The site on this target asks a binder to do two jobs at once. Most of it is greasy: two helices and the loop beside them offer aromatic rings, leucines, isoleucine, methionine and proline, which reward close packing by nonpolar side chains. But acidic and other polar groups sit among these surfaces, and burying them without a partner is costly. A good binder must fill the greasy ground and still answer the polar groups.

The target is ribosomal RNA large subunit methyltransferase H 1 from *Thermoanaerobacter pseudethanolicus*, an enzyme that methylates ribosomal RNA. The structures and binding outcomes below were all computed, not measured, so each effect is a prediction.

Target sequence: MKIYIIAVGKIKENYISDGIVFYLKKLRPYCEIEIKEVEEEKAPQNLSEKEKEEILRKEGERILSKIKKGSFVVSLAIEGKEIDSYKFSQFIKATFQSGYREMTFVIGGSLGLWENIKKQSHLNLSFSKMTFPHQLMRLILLEQLYLAFDGKNHL

Starting binder, 67 residues: DDDDPDDDEMTEEEIRSFALVLRIFLRVFRGLGDIEKFRSSFFKFAKHFGFKNPRIVRSLFEKVMNE

The predicted pose of the binder on its target:
């Protein structure tokens, strides 16, 4: 089974990248994971609503160009369906049992995610109502995927 | 006590979200065998991402480390 993660922007903090590498190694026995980074638009200090929408559209078009046909698409967004680790694990298993061979998770940049991407996604999910920095969402997602495949909550 | 100006801004949701991140970092760095990096990374994360009450942040860190 194949999982794609399409994320806006680069990881700038070593402690986040260390965690990503750690979980990619842990996930290797369970699935193939490919992380695709798309360019984050530079936002001016005095960002208008029109400028925000243009940035989101540009980032969203880059995301759309990376989504493979036939993939089950999940957007991570604060306004998405709130889900805990147990329900996320059930969702992952059910999606692949239903015959999907590929899932694609989409993570927006600092301004969020283009509405058109969220509307085209099969599901919009939220792991927390708190706005996490977008770089951290990659690490959170990988940890949740590991819990889903390993079937254990080791704390 | 609550009279400290730094005490007034962490909601229950923020505390839960922060605890989630803390447990993720603990698992990562314990698995890598580098607890000192866990400590520095956690406080760097807290500072970088604007969690505002250092006493609550420190208390959560110590609670998780002692579990």

In the starting model, binder helix 1 lay along the site. Its Val21, Ile24, Phe25 and Val28 covered target residues including Phe22, Phe132, Leu136 and Leu139, while binder Glu13 and Ser17 hydrogen-bonded to the 128–130 loop. Helix 2 added Phe45 against target Leu136, Phe49 against target Pro133, and a salt bridge from Lys37 to target Asp18. This was the first working design.

## Design 1: I24M + V28H

Status of I24M + V28H: predicted affinity diminished versus the working design, which stayed unchanged. On helix 1, Ile24 had packed on target Leu139, Ile140 and Glu143, and Val28 on target Gly19, Phe22 and Tyr23. Neither replacement settled into a reliable modelled position. Polar histidine probably suited the greasy pocket around Phe22 less well than valine, though the pair was not separated.

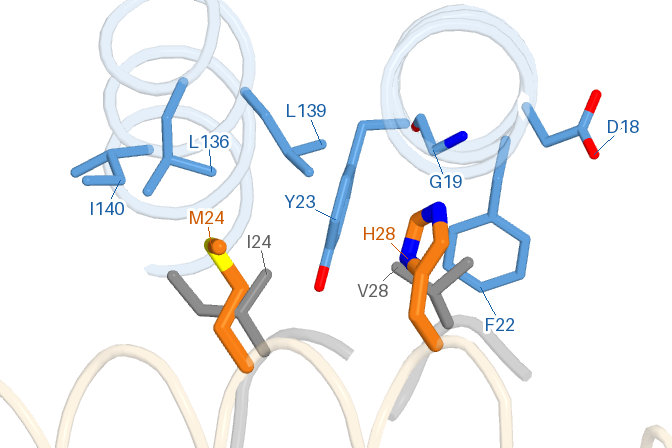
I24M + V28H beside target Asp18, Phe22, Tyr23, Leu139 and Ile140, with the old side chains gray, the new ones orange and the target's residues blue. The close-ups each come from a single predicted structure, whose polar contacts are dashed; the text follows the consensus of the predictions, so the two can differ.

## Design 2: L20Y + F29Y + S41A + K63R

Engineered into the working design, L20Y + F29Y + S41A + K63R was predicted to tighten binding by a large margin, and all four mutations were carried forward. Leu20 had made no steady contact; Tyr20 packed on target Ile140 and hydrogen-bonded to Glu143 and Gln144. Tyr29 kept Phe29's packing on target Tyr15 and Asp18 and added a hydrogen bond to Asp18. Ala41 still packed on target Tyr15, and residue 63 touched nothing before or after. Tyrosine probably suited this mixed surface by pairing a ring with a polar hydroxyl, but the gain belongs to the set.

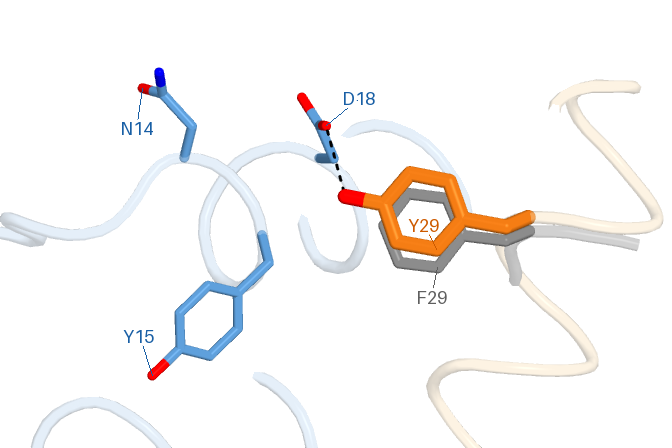
F29Y beside target Asn14, Tyr15 and Asp18.

## Design 3: I24F + K44N

Swapped into the working design, I24F + K44N was predicted to impair binding severely, and it was dropped. Phe24 kept target Leu139 and Glu143 and picked up Tyr23, but lost Ile140. On helix 2, Lys44 had packed on target Tyr15, which Asn44 hardly reached. Hydrogen bonds from Ser17 to target Ser128 and from Tyr20 to target Gln144 also vanished. The bulkier ring at 24 may have disturbed its neighbors, while the shorter side chain at 44 gave up coverage.

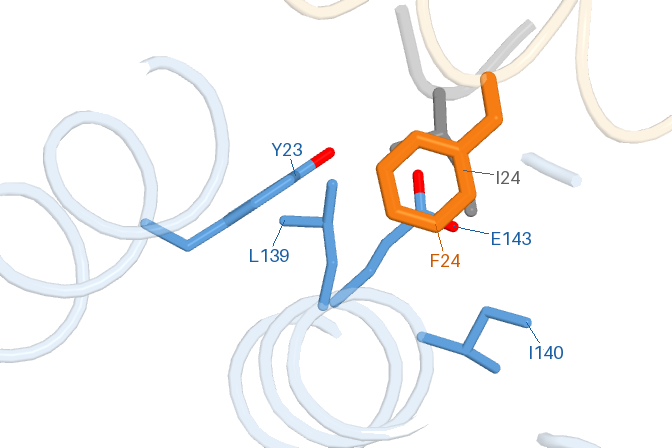
I24F beside target Tyr23, Leu139, Ile140 and Glu143.

## Design 4: F45L + H48L

The F45L + H48L double mutation was predicted to boost affinity for the target, and it joined the working design. Leu45, on helix 2, kept Phe45's packing on target Tyr15 and Leu136. His48 had only grazed target Glu13 and Tyr15, whereas Leu48 packed on Pro133 and Leu136. A nonpolar side chain likely suited that greasy pair better than histidine. The gain came despite losing the Ser17 hydrogen bond to target Ser128.

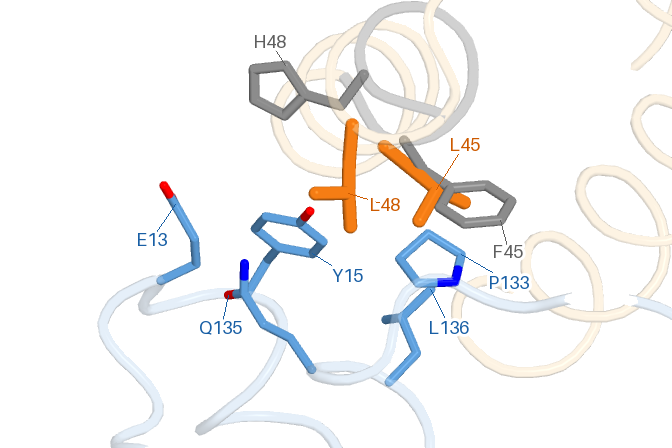
F45L + H48L beside target Glu13, Tyr15, Pro133 and Leu136.

## Design 5: Y20I + A41L + F49Y

The affinity of the Y20I + A41L + F49Y variant was estimated to be lower than that of the working design, which was kept. Ile20 lost Tyr20's packing on target Phe132 and Ile140 and its hydrogen bonds to Glu143 and Gln144. Leu41 still packed on target Tyr15, but Tyr49 lost Phe49's contacts with Pro133 and Leu136. Lys44 gained a salt bridge with target Glu13, evidently too little to compensate. Isoleucine cannot supply the side-chain hydrogen bonds that tyrosine made.

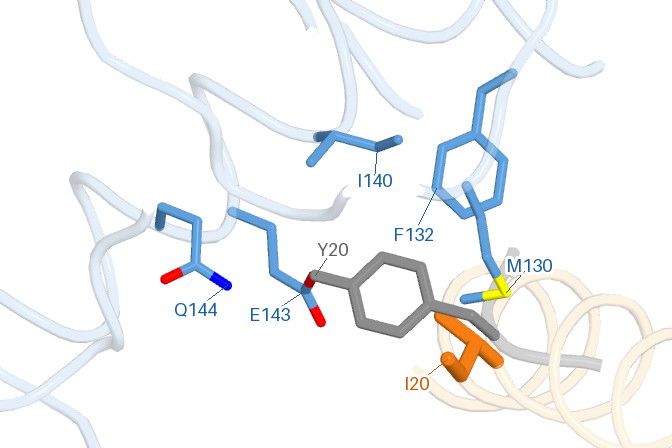
Y20I beside target Phe132, Ile140, Glu143 and Gln144.

## Design 6: E9G + E13Q

E9G + E13Q: no real change in predicted binding, so the working design stood. Residue 9, in the loop before helix 1, touched nothing either way. At the start of that helix, Gln13 packed on target Met130 just as Glu13 had. Packing against methionine probably did not need the negative charge.

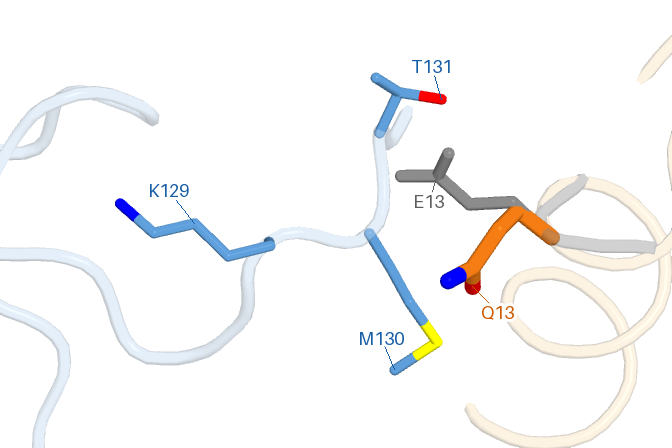
E13Q beside target Lys129, Met130 and Thr131.

## Design 7: I35M + F42S + M65A

Status of I35M + F42S + M65A: predicted affinity improved over the working design, and the three mutations were carried forward. Residues 35 and 42 are on helix 2 and residue 65 on helix 3, and none made a steady target contact before or after. The interface contacts therefore do not explain the gain. An effect on the binder's own folding or solubility is possible, but nothing here tests it.

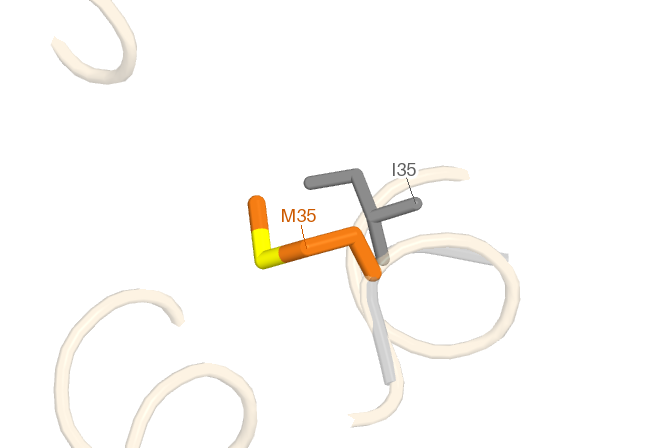
I35M, with no target residue close enough to be drawn.

## Design 8: F49M

Engineered into the working design, the F49M mutation was predicted to tighten binding, and it was kept. Phe49 on helix 2 had packed on target Pro133 and Leu136; Met49 held both and added Phe132. The binder's Phe51 also came to pack on target Met130. Methionine's flexible, nonpolar chain probably fitted among these greasy residues more easily than a rigid ring. As a single mutation, this one can take the credit itself.

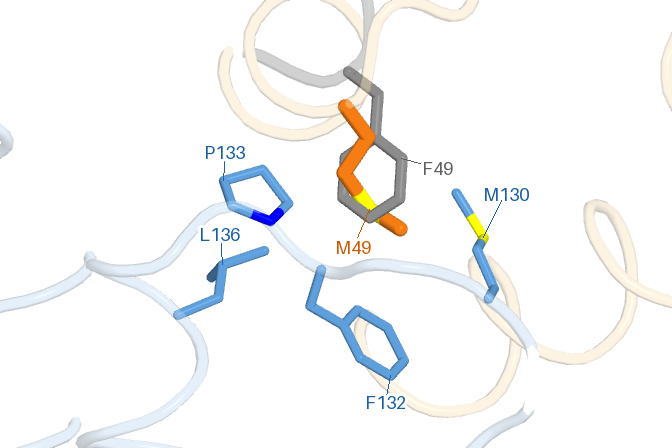
F49M beside target Met130, Phe132, Pro133 and Leu136.

## Design 9: Y20Q + R27F + A41Q + K44M

Swapped into the working design, Y20Q + R27F + A41Q + K44M was predicted to impair binding severely, and it was rejected. Gln20 kept only faint contact with target Phe132 and Ile140, losing Tyr20's hydrogen bonds. Phe27 gave up Arg27's salt bridge with target Glu143 for packing on Phe22, Tyr23, Lys26 and Tyr146. Gln41 and Met44 both still packed on target Tyr15. The likeliest cost was leaving acidic Glu143 without its partners, though four changes came together.

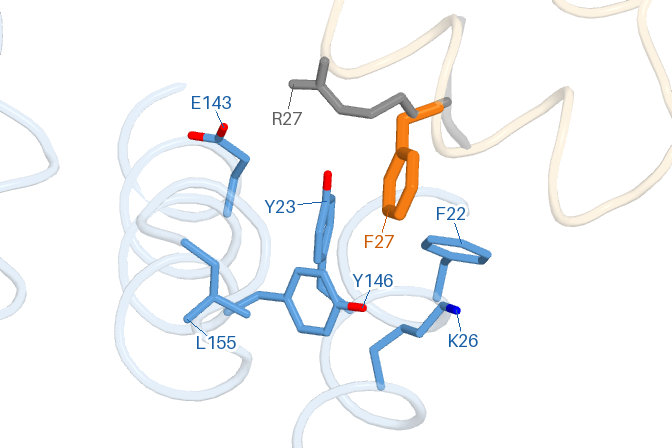
R27F beside target Phe22, Tyr23, Lys26, Glu143 and Tyr146.

## Design 10: S17A + L26H

The S17A + L26H double mutation was predicted to spare affinity for the target, leaving the working design in place. Ala17 packed on target Met130 and Phe132 as Ser17 had, and residue 26 touched nothing in either form. Glu13's hydrogen bond to the backbone of target Met130 and Phe51's packing on that residue were lost, apparently at little cost. The hydroxyl at 17 was probably not needed for this packing.

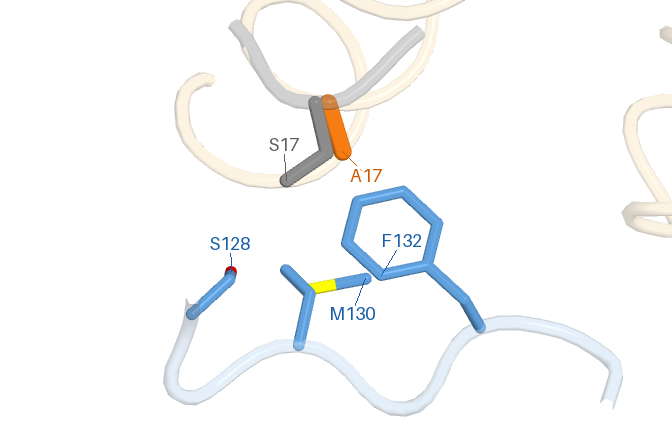
S17A beside target Ser128, Met130 and Phe132.

## Design 11: L26H + I56Y

The affinity of the L26H + I56Y variant was estimated to be lower than that of the working design, so it was set aside. Neither residue 26 on helix 1 nor residue 56 on helix 3 touched the target, before or after. The one recorded loss, Glu13's hydrogen bond to target Met130, had also occurred in the previous design without a clear penalty. The contacts therefore leave the drop unexplained. L26H had just been tolerated beside S17A, which casts some suspicion on I56Y but does not prove it.

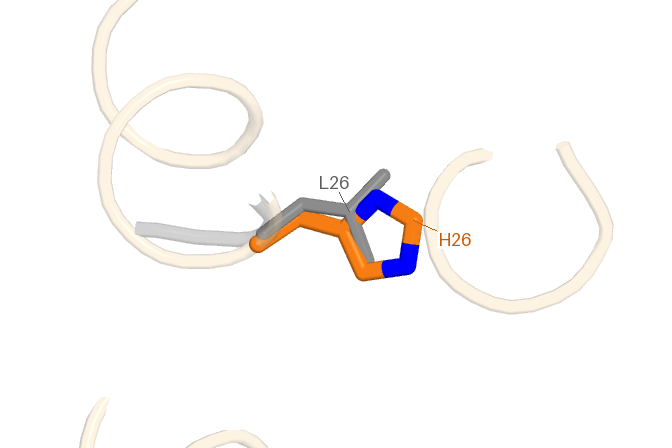
L26H, with no target residue close enough to be drawn.

## Design 12: Y20L + L48V

Y20L + L48V: a much worse binder by prediction, and not adopted. Leu20 lost the packing on target Ile140 and the hydrogen bonds to Glu143 and Gln144. Val48 kept Pro133 but lost Leu136, which Met49 also stopped touching. Ile24 gained packing on Ile140. The losses fit a nonpolar side chain that cannot hydrogen-bond at 20 and a shorter one at 48, with their shares unknown.

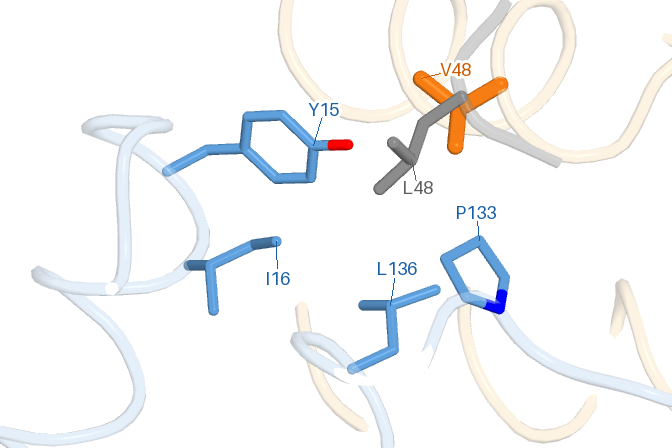
L48V beside target Tyr15, Ile16, Pro133 and Leu136.

## Design 13: K44R

Status of K44R: predicted affinity was retained, with no gain to carry forward. Arg44 on helix 2 kept Lys44's packing on target Tyr15 and added a salt bridge with target Glu13, while the binder's own Glu13 lost its hydrogen bond to target Met130. Both side chains are long and positively charged, which probably explains why they were interchangeable.

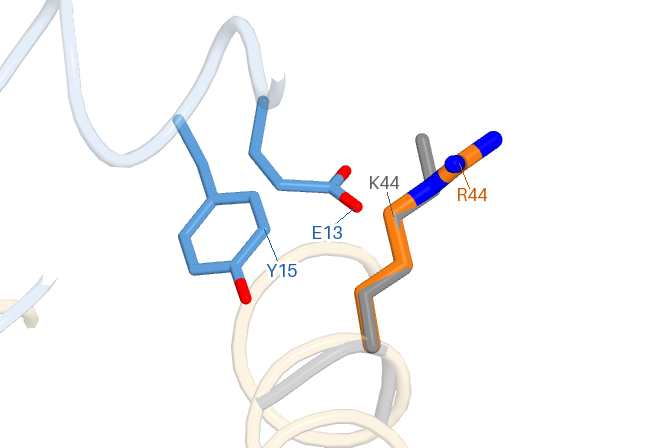
K44R beside target Glu13 and Tyr15.

## Design 14: K37N + K44T + L45M + M49A

Engineered into the working design, K37N + K44T + L45M + M49A was predicted to loosen binding greatly, and it was discarded. Asn37 lost Lys37's slight contact with target Asp18, while Thr44 still packed on Tyr15. Met45 kept Tyr15 but lost Leu136. Ala49 merely grazed Pro133, where Met49 had also covered Phe132 and Leu136. Alanine was probably too small to fill that space, though the other mutations may have contributed.

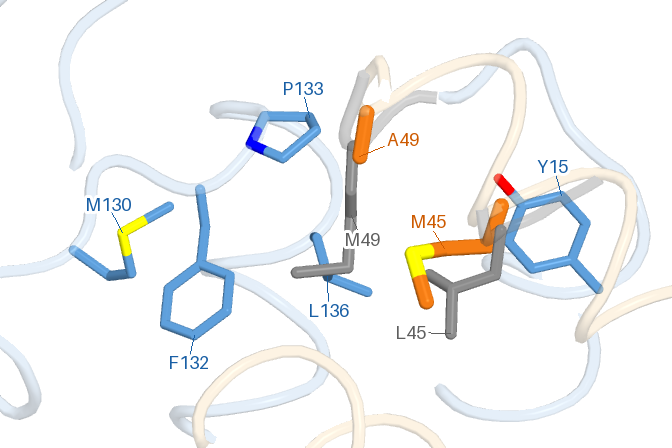
L45M + M49A beside target Tyr15, Phe132, Pro133 and Leu136.

## Design 15: E13K + L32A + A41P + L45R

Swapped into the working design, E13K + L32A + A41P + L45R was predicted to impair binding severely, and it went no further. Lys13 packed on target Met130 but lost Glu13's hydrogen bond to its backbone. Ala32 scarcely reached Phe22, on which Leu32 had packed. Pro41 lost Tyr15, and Arg45 lost both Tyr15 and Leu136. Small or charged replacements probably served these greasy contacts poorly, but the damage cannot be divided among the four.

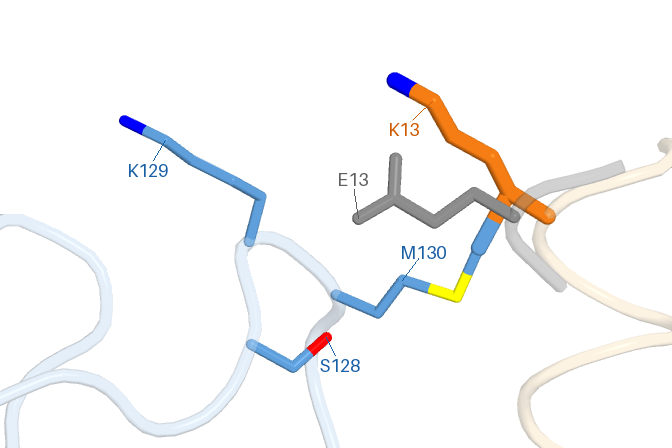
E13K beside target Ser128, Lys129 and Met130.

## Design 16: M10Y + R16E + S17A

The M10Y + R16E + S17A triple mutation was predicted to spare affinity for the target, and the working design remained as it was. Residues 10 and 16 made no steady contact in either form. Ala17 again kept Ser17's packing on target Met130 and Phe132. As before, the Glu13 hydrogen bond and Phe51 packing at Met130 disappeared without a clear penalty. This again suggests that the serine hydroxyl mattered little.

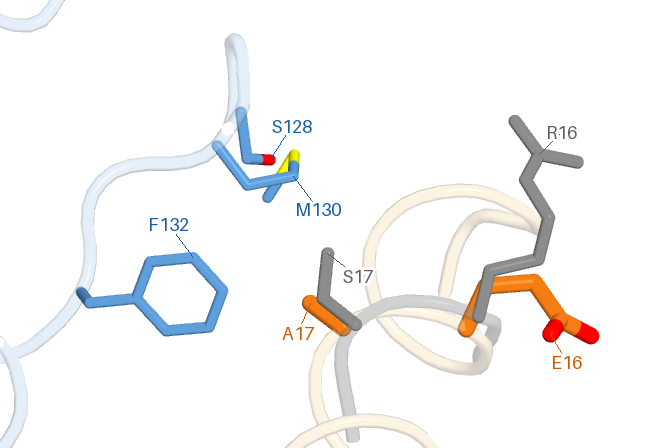
R16E + S17A beside target Ser128, Met130 and Phe132.

## Design 17: M49R

The affinity of the M49R variant was estimated to be far lower than that of the working design, so Met49 stayed. Arg49 still packed on target Pro133 but lost Phe132 and Leu136. Glu13's hydrogen bond and Phe51's packing, both at target Met130, went too, although other designs had lost these without harm. The likelier cause was a positive charge placed among greasy residues, and here no other mutation shared the blame.

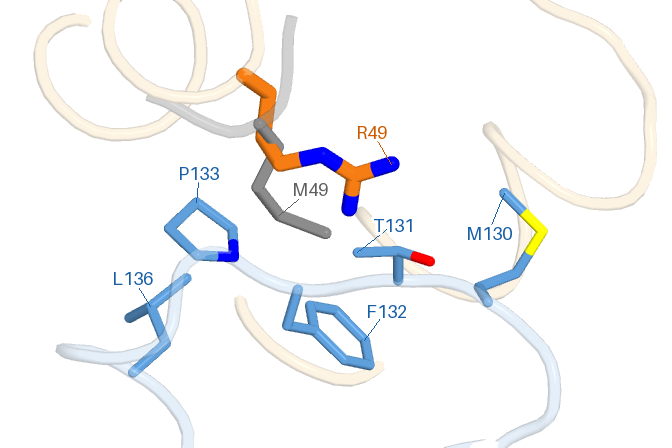
M49R beside target Met130, Phe132, Pro133 and Leu136.

## The final design

The best design overall was the one that emerged from F49M, carrying every mutation accepted up to that point. It was predicted to bind far better than the starting design.

Final binder: DDDDPDDDEMTEEEIRSFAYVLRIFLRVYRGLGDMEKFRSASFKLAKLMGFKNPRIVRSLFERVANE

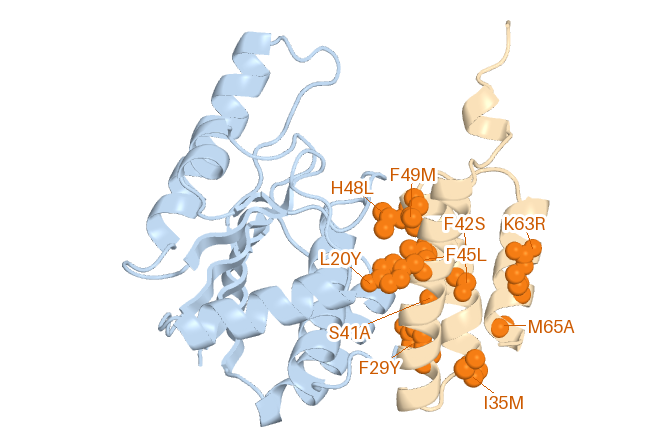
The whole final complex, target pale blue and binder pale orange, with the side chains that differ from the start as orange spheres.

## What this target wants from a binder

The predictions favor a greasy helix 2 face against target Tyr15, Pro133 and Leu136. Position 49 is the clearest lesson: methionine surpassed phenylalanine, and arginine was strongly disfavored, each in a single-mutation test. Tyrosine and alanine there also appeared only in weaker designs, but with other mutations. Leucine looks suitable at 45 and 48, with the same caution about combined changes.

On helix 1, position 20 seems to want tyrosine, which can both pack on Ile140 and hydrogen-bond to Glu143 and Gln144. Isoleucine, glutamine and leucine all lost those hydrogen bonds in designs that fared worse. Arg27 offers Glu143 a charge partner, and Tyr29 answers Asp18. Ile24, Val28 and Leu32 are sensible to keep, since their replacements appeared only in weaker designs, though never alone.

Position 44 accepts lysine or arginine equally, while position 41 is best left as a small alanine. At 17, alanine did as well as serine in two combinations, and at 13 glutamine did as well as glutamate. The predictions advise against putting charge into the greasy patch around 49, trimming the side chains that fill it, or leaving the target's acids unanswered. Residues far from the interface deserve care too: some of those changes shifted the predicted outcome for reasons the contacts do not reveal.